The binder covered a helical surface of a coiled coil domain-containing protein from Methylobacter, a patch made mostly of polar and charged side chains with a leucine among them.

Target sequence: MKQREVYEHKLQTQLDEWNAAIDQLKVRADQAEADAKVEYDKHIDELRQKQQIALSKLEELRQAGDEAWENLKADVEAASNSLGESVNLATARFK

The starting design was a 67-residue minibinder: MSILEEIQALVERLAPKASPDIRYRAFNNAYKAYRRAQKEGKGKSTKEIREIVRQAIIRFLEKERKR

Its first helix lay against the target's Leu55, Ser56 and Glu59, and its second helix met target residues that included Gln12, Asn19, Arg48 and Gln52. Each step below mutated the current lead, meaning the best design up to that point. All structures and outcomes were computed, and none came from an assay.

The first step was L4I, in helix 1, where the binder's Leu4 rested against the target's Leu55, Ser56 and Glu59. Compared with the starting design, predicted binding was stronger, and the variant became the current lead. Ile4 kept the same partners, but other contacts shifted. The binder's Gln8 and Tyr31 gained hydrogen bonds to the target's Gln52 and Glu59, respectively, its Phe27 reached Leu55, and its Tyr34 drew back from Glu59. Isoleucine branches closer to the backbone than leucine, which may have adjusted how the helices were seated.

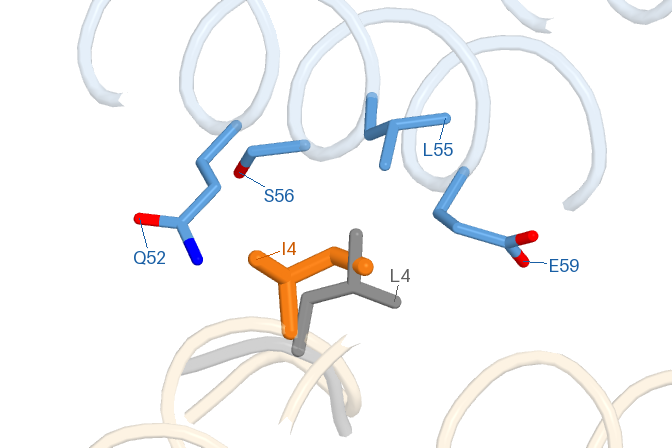
L4I beside target Gln52, Leu55, Ser56 and Glu59, with the old side chain in gray, the new one in orange and target residues in blue. Here and below, any dashes link polar atoms that lie close in one sampled model; the text goes by what most predictions agree on, which may be fewer bonds.

D21W changed the binder's Asp21 in helix 2, which touched the target's Lys26 and formed a salt bridge with its Arg48. With this mutation, the modelled interaction was severely undermined. No reliable bound arrangement emerged, so there were no new contacts to read. A bulky neutral ring was probably a poor substitute for a small acid near positive side chains.

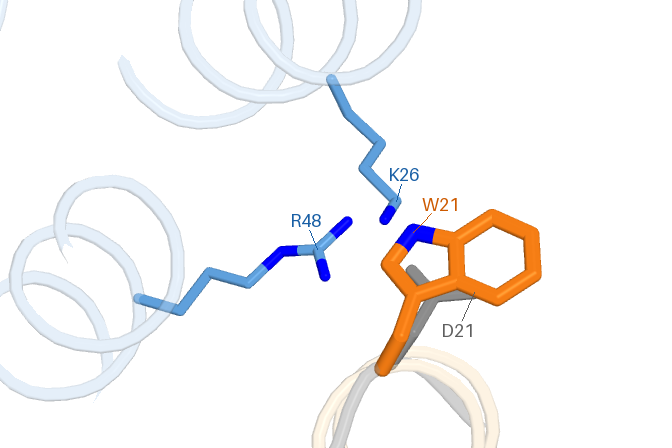
D21W laid onto the earlier design's pose, with target Lys26 and Arg48.

The next step combined D21Q with Y24D. Besides the Asp21 salt bridge, this involved the binder's Tyr24, which hydrogen-bonded to the target's Asn19 and Gln51 and lay against Arg48 and Gln52. The predicted outcome was a large loss of affinity, and the binder could not be placed with confidence. Losing the charge at 21 or the ring at 24 could each have contributed.

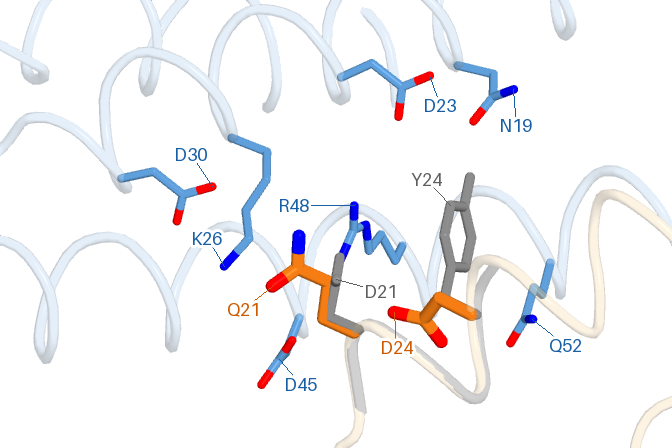
Y24D and D21Q superimposed on the earlier pose, near target Asn19, Lys26, Arg48 and Gln52.

Y34N replaced the binder's Tyr34, farther along helix 2, which now only grazed the target's Glu59. Introduced into the current lead, it had essentially no effect on predicted binding and was not kept. Asn34 made no lasting contact, while the binder's Arg35 settled against the target's Arg62. The tyrosine apparently contributed little in this design.

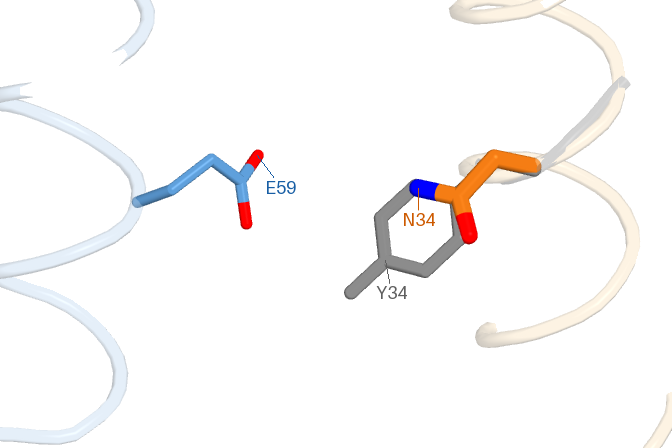
Y34N and the target's Glu59.

F27L altered the binder's Phe27, a helix 2 residue that sat on the target's Gln52 and Leu55. As I read the prediction, this was a non-event for binding, and Phe27 stayed. Leu27 touched only Gln52. The binder's Tyr31 gained a hydrogen bond to the target's Arg62, while Ile4 lost contact with Glu59 and Tyr24 lost its bond to Gln51. A smaller hydrophobic side chain seemed sufficient here.

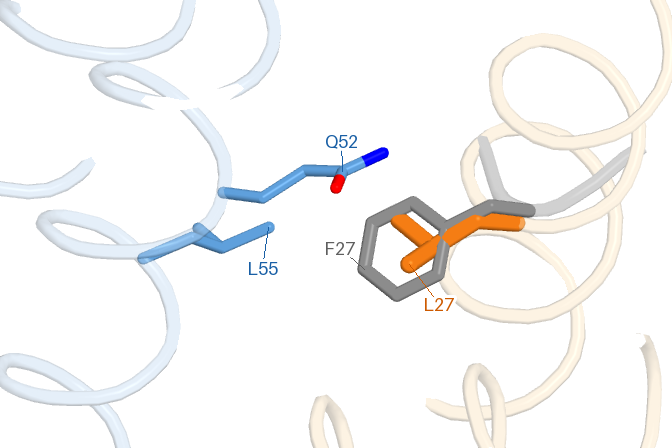
F27L next to target Gln52 and Leu55.

Y31F removed the hydroxyl from the binder's Tyr31 in helix 2, which hydrogen-bonded to the target's Gln12 and Glu59 and leaned on Leu55 and Glu59. Against the current lead, computed binding was weaker. Phe31 preserved the packing but lost the hydrogen bonds. Because the two residues differ only by that hydroxyl, the comparison suggested that its polar contacts mattered.

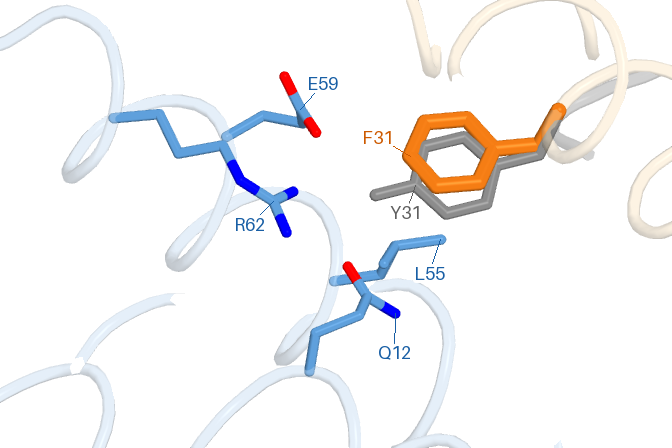
Y31F among target Gln12, Leu55, Glu59 and Arg62.

Y24L changed the binder's Tyr24 on its own, at its contacts with the target's Asn19, Arg48, Gln51 and Gln52. The mutation greatly weakened the predicted interaction and left no trustworthy pose. Leucine is hydrophobic, but it lacks a broad, flat face, which was probably what suited the neighbouring arginine and glutamine side chains.

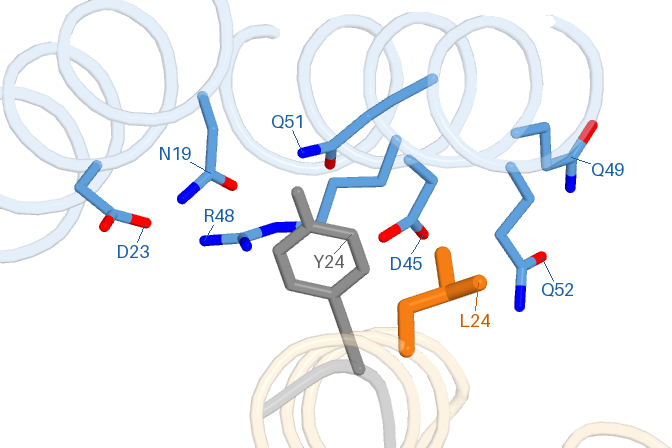
Y24L with target residues including Asn19, Arg48, Gln51 and Gln52.

Y24K put lysine in place of the same binder ring, over the target's Arg48 and Gln52. Here the prediction was a steep drop in affinity, with no dependable complex. Lysine also lacks an aromatic face, and its positive charge may have been repelled by Arg48.

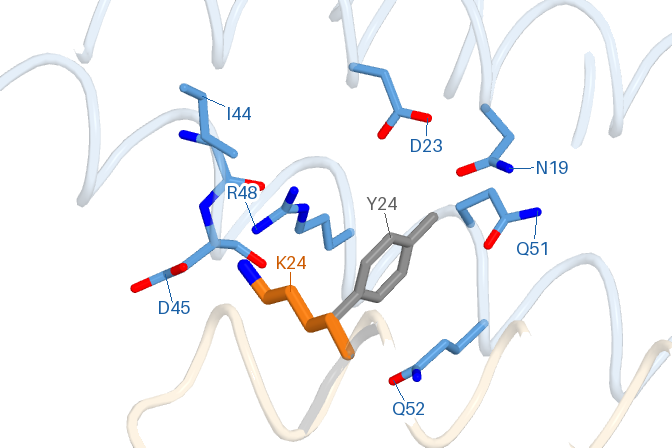
Y24K overlaid on the earlier pose, near target Asn19, Arg48, Gln51 and Gln52.

S2N moved to the loop before helix 1, where the binder's Ser2 just brushed the target's Ser56. Added to the current lead, which still carried only L4I, it improved predicted binding and was kept. Asn2 hydrogen-bonded to both the backbone and the side chain of Ser56 and lay against Glu59. The binder's Glu5 also gained a bond to Ser56, although its Tyr31 lost the bond to Glu59. The longer amide likely reached polar groups that serine could not.

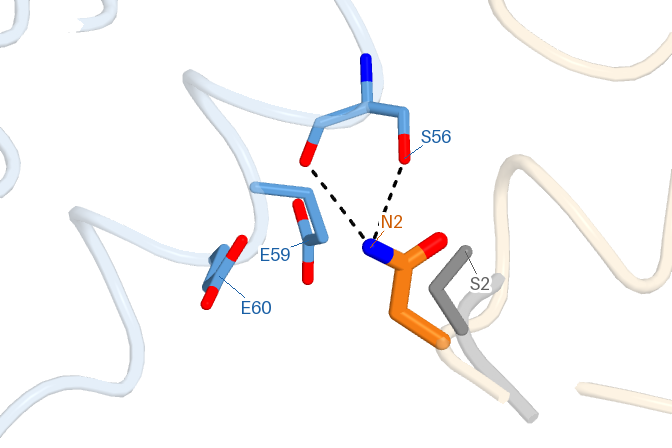
S2N beside target Ser56, Glu59 and Glu60.

P20R replaced the binder's Pro20, in the loop leading into helix 2, which made only glancing contact with the target's Asp45. By my reading, this was a heavy loss for modelled binding. Arginine might have seemed a natural partner for an aspartate, but no convincing pose emerged, and the contacts did not explain why. Proline's rigid backbone may have helped to shape the loop.

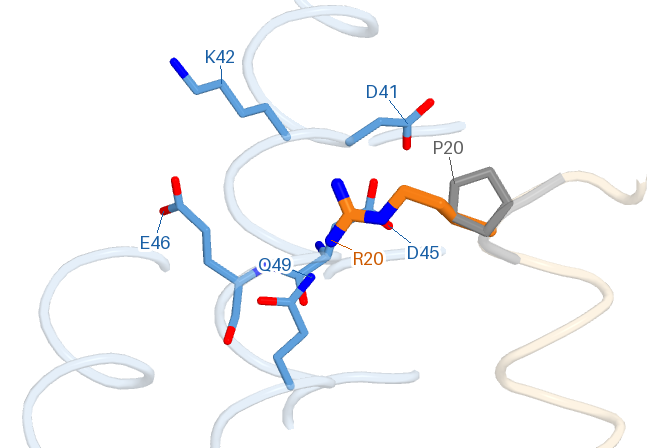
P20R placed on the earlier pose, with target Asp41, Lys42, Asp45, Glu46 and Gln49.

The following step paired Y24W with I57V. The binder's Tyr24 now hydrogen-bonded to the target's Asn19 and rested on Arg48 and Gln52, whereas its Ile57, in helix 3, had no persistent target contact. Relative to the current lead, predicted binding was stronger, and both mutations were carried forward. Trp24 kept the packing without the hydrogen bond, and Val57 stayed out of the interface. This fitted a preference for an aromatic face at position 24, though neither mutation was tested alone and the gain could not be assigned to either.

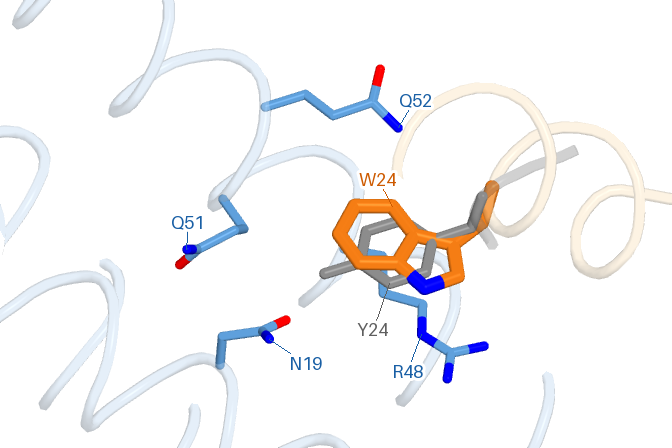
Y24W with target Asn19, Arg48, Gln51 and Gln52.

R35H changed the binder's Arg35 in helix 2, which by now lay against the target's Gln12 and formed a salt bridge with Asp16. As a result, the computed interaction was weakened. His35 hardly reached Gln12 and made no salt bridge, probably because histidine is shorter and mostly uncharged at neutral pH.

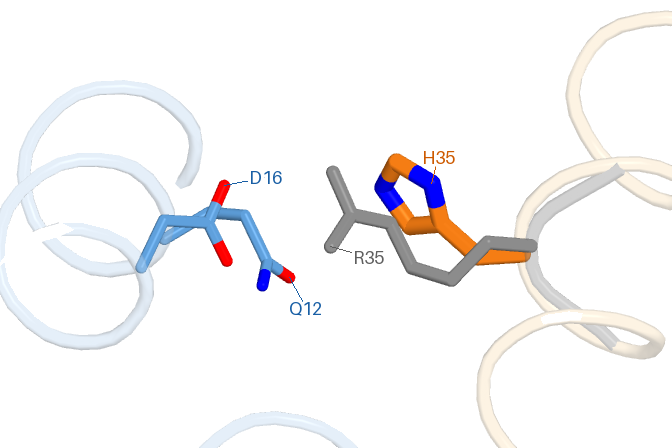
R35H near target Gln12 and Asp16.

F27E and R35K came together, altering the binder's contact with the target's Gln52 and Leu55 and its salt bridge to Asp16, respectively. The predicted outcome was a large loss of affinity, with no reliable placement of the binder. Lysine retained the positive charge, so a carboxylate against Leu55 was the likelier cause, but this step did not separate the two.

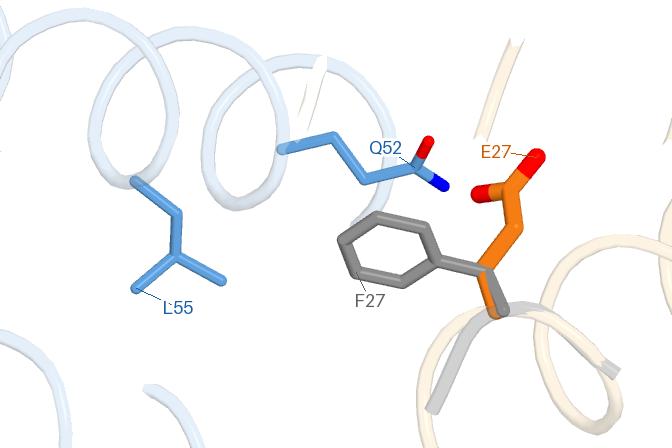
F27E laid onto the earlier pose, beside target Gln52 and Leu55.

Next, F27W was paired with Y34I. The binder's Phe27 still sat on the target's Gln52 and Leu55, and its Tyr34 had regained packing and a hydrogen bond with Glu59. In this binder, the pair badly impaired predicted binding. Trp27 kept the same partners, Ile34 made no stable contact, and the binder's Pro20 came away from the target's Asp45. The larger ring may have shifted helix 2, or Tyr34 may have mattered more than it did when Y34N was tried.

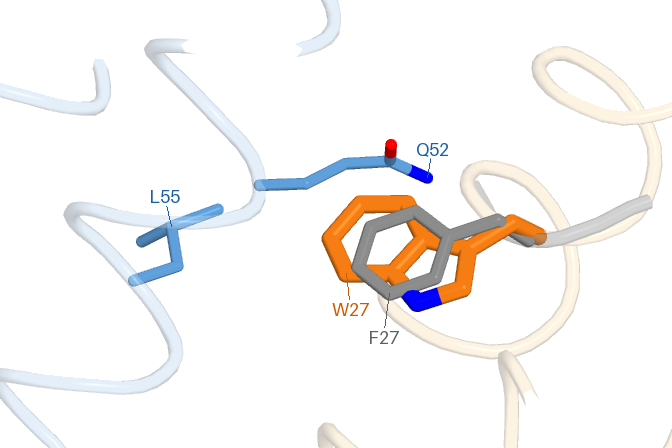
F27W with target Gln52 and Leu55.

F27L was then tried again, replacing the binder's ring over the target's Gln52 and Leu55 in a design that had since gained S2N, Y24W and I57V. I would call the predicted effect on binding negligible, and the mutation was not adopted. Leu27 touched both partners, and the binder's Trp24 gained contacts with the target's Asn19 and Leu55. However, the binder's Asn2 lost its bond to the Ser56 backbone and its contact with Glu59, and Glu5 lost its bond to Ser56. These changes may have cancelled out.

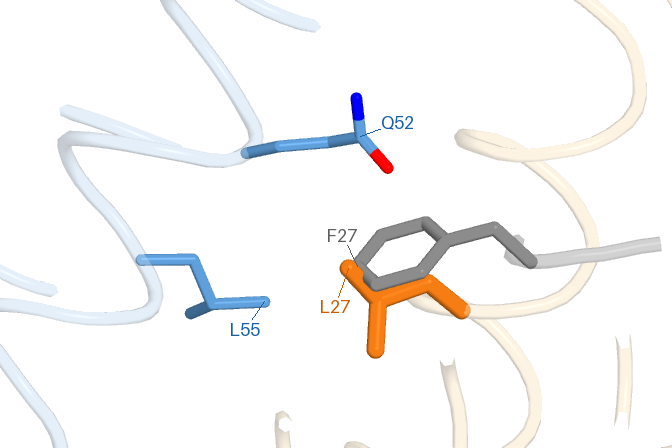
F27L in the later design, next to target Gln52 and Leu55.

E5D shortened the binder's Glu5 in helix 1, which hydrogen-bonded to the target's Ser56. Set against the current lead, modelled binding was about equivalent, so Glu5 remained. Asp5 bonded to the same serine, suggesting that either acid could reach it.

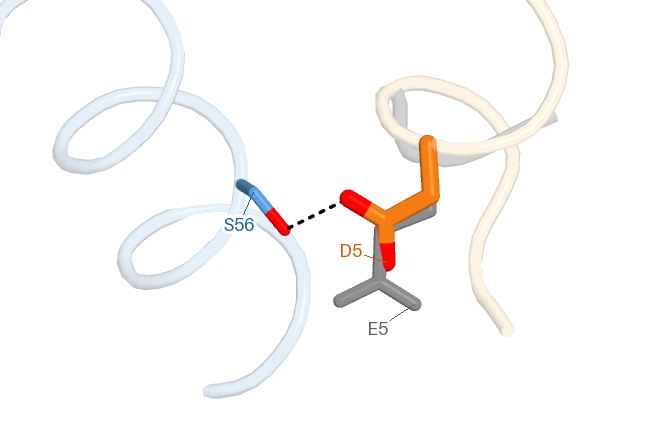
E5D and the target's Ser56.

N2S and F27G together restored serine at position 2 and removed the side chain at 27. The binder's Asn2 had bonded to the backbone of the target's Ser56 and touched Glu59, while Phe27 covered Gln52 and Leu55. Owing to the pair, the predicted interaction was sharply undermined. Ser2 still bonded to Ser56, but Gly27 had no lasting contact. The binder's Asn28 and Tyr31 gained bonds to the target's Asn19 and Glu59, respectively, while its Ile4, Pro20 and Tyr34 lost packing. Both mutations plausibly contributed, since one reversed an earlier gain and glycine can leave a gap and loosen a helix.

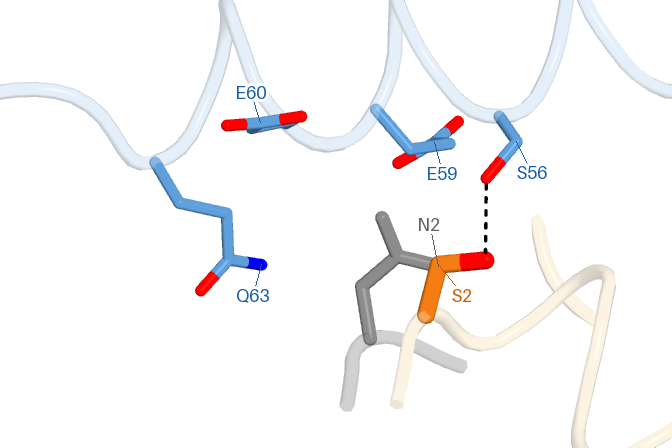
N2S near target Ser56, Glu59, Glu60 and Gln63.

Y31D replaced the binder's Tyr31, which hydrogen-bonded to the target's Gln12 and rested on Leu55. The prediction for this mutation was a major loss of affinity, without a credible pose. Aspartate was probably too short to take over the hydroxyl's role, and it offered charge where the ring had met a hydrophobic side chain.

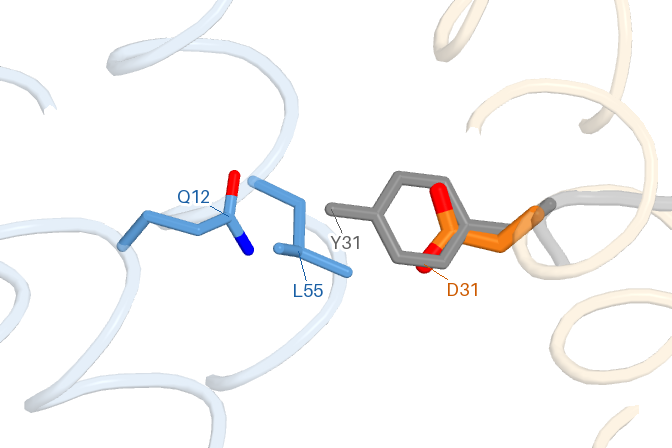
Y31D superimposed on the earlier pose, with target Gln12 and Leu55.

The best design overall carried S2N, L4I, Y24W and I57V. Its interface was modelled with confidence, and it was predicted to bind far better than the starting design.

Final sequence: MNIIEEIQALVERLAPKASPDIRWRAFNNAYKAYRRAQKEGKGKSTKEIREIVRQAVIRFLEKERKR

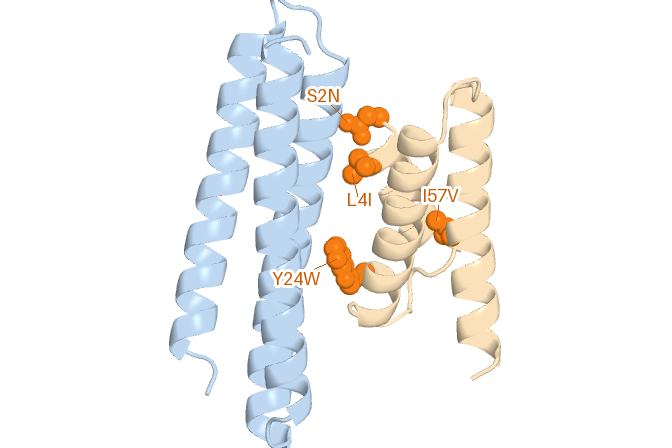
The whole final complex, with the target in pale blue, the binder in pale orange and the side chains that differ from the start as orange spheres.

Taken together, the predictions favored a row of rings and hydrophobic side chains along the binder's helix 2. Position 24 called for an aromatic residue over the target's Arg48 and Gln52, with tryptophan in the best design. Position 27 accepted phenylalanine or leucine at the target's Gln52 and Leu55. Position 31 did best with tyrosine, whose ring met Leu55 while its hydroxyl reached Gln12. Complementary charges flanked this row, with the binder's Asp21 facing the target's Arg48 and the binder's Arg35 facing the target's Asp16.

Near the binder's N-terminus, the predictions favored Asn2 for hydrogen bonding to the target's Ser56 and Ile4 for packing around Leu55, while either acid served at position 5. They argued against leucine or lysine at 24, against losing the hydroxyl or ring at 31, and against arginine at 20, tryptophan at 21 or histidine at 35. Glutamate, glycine and tryptophan at 27 also looked best avoided, although each was seen only alongside another mutation.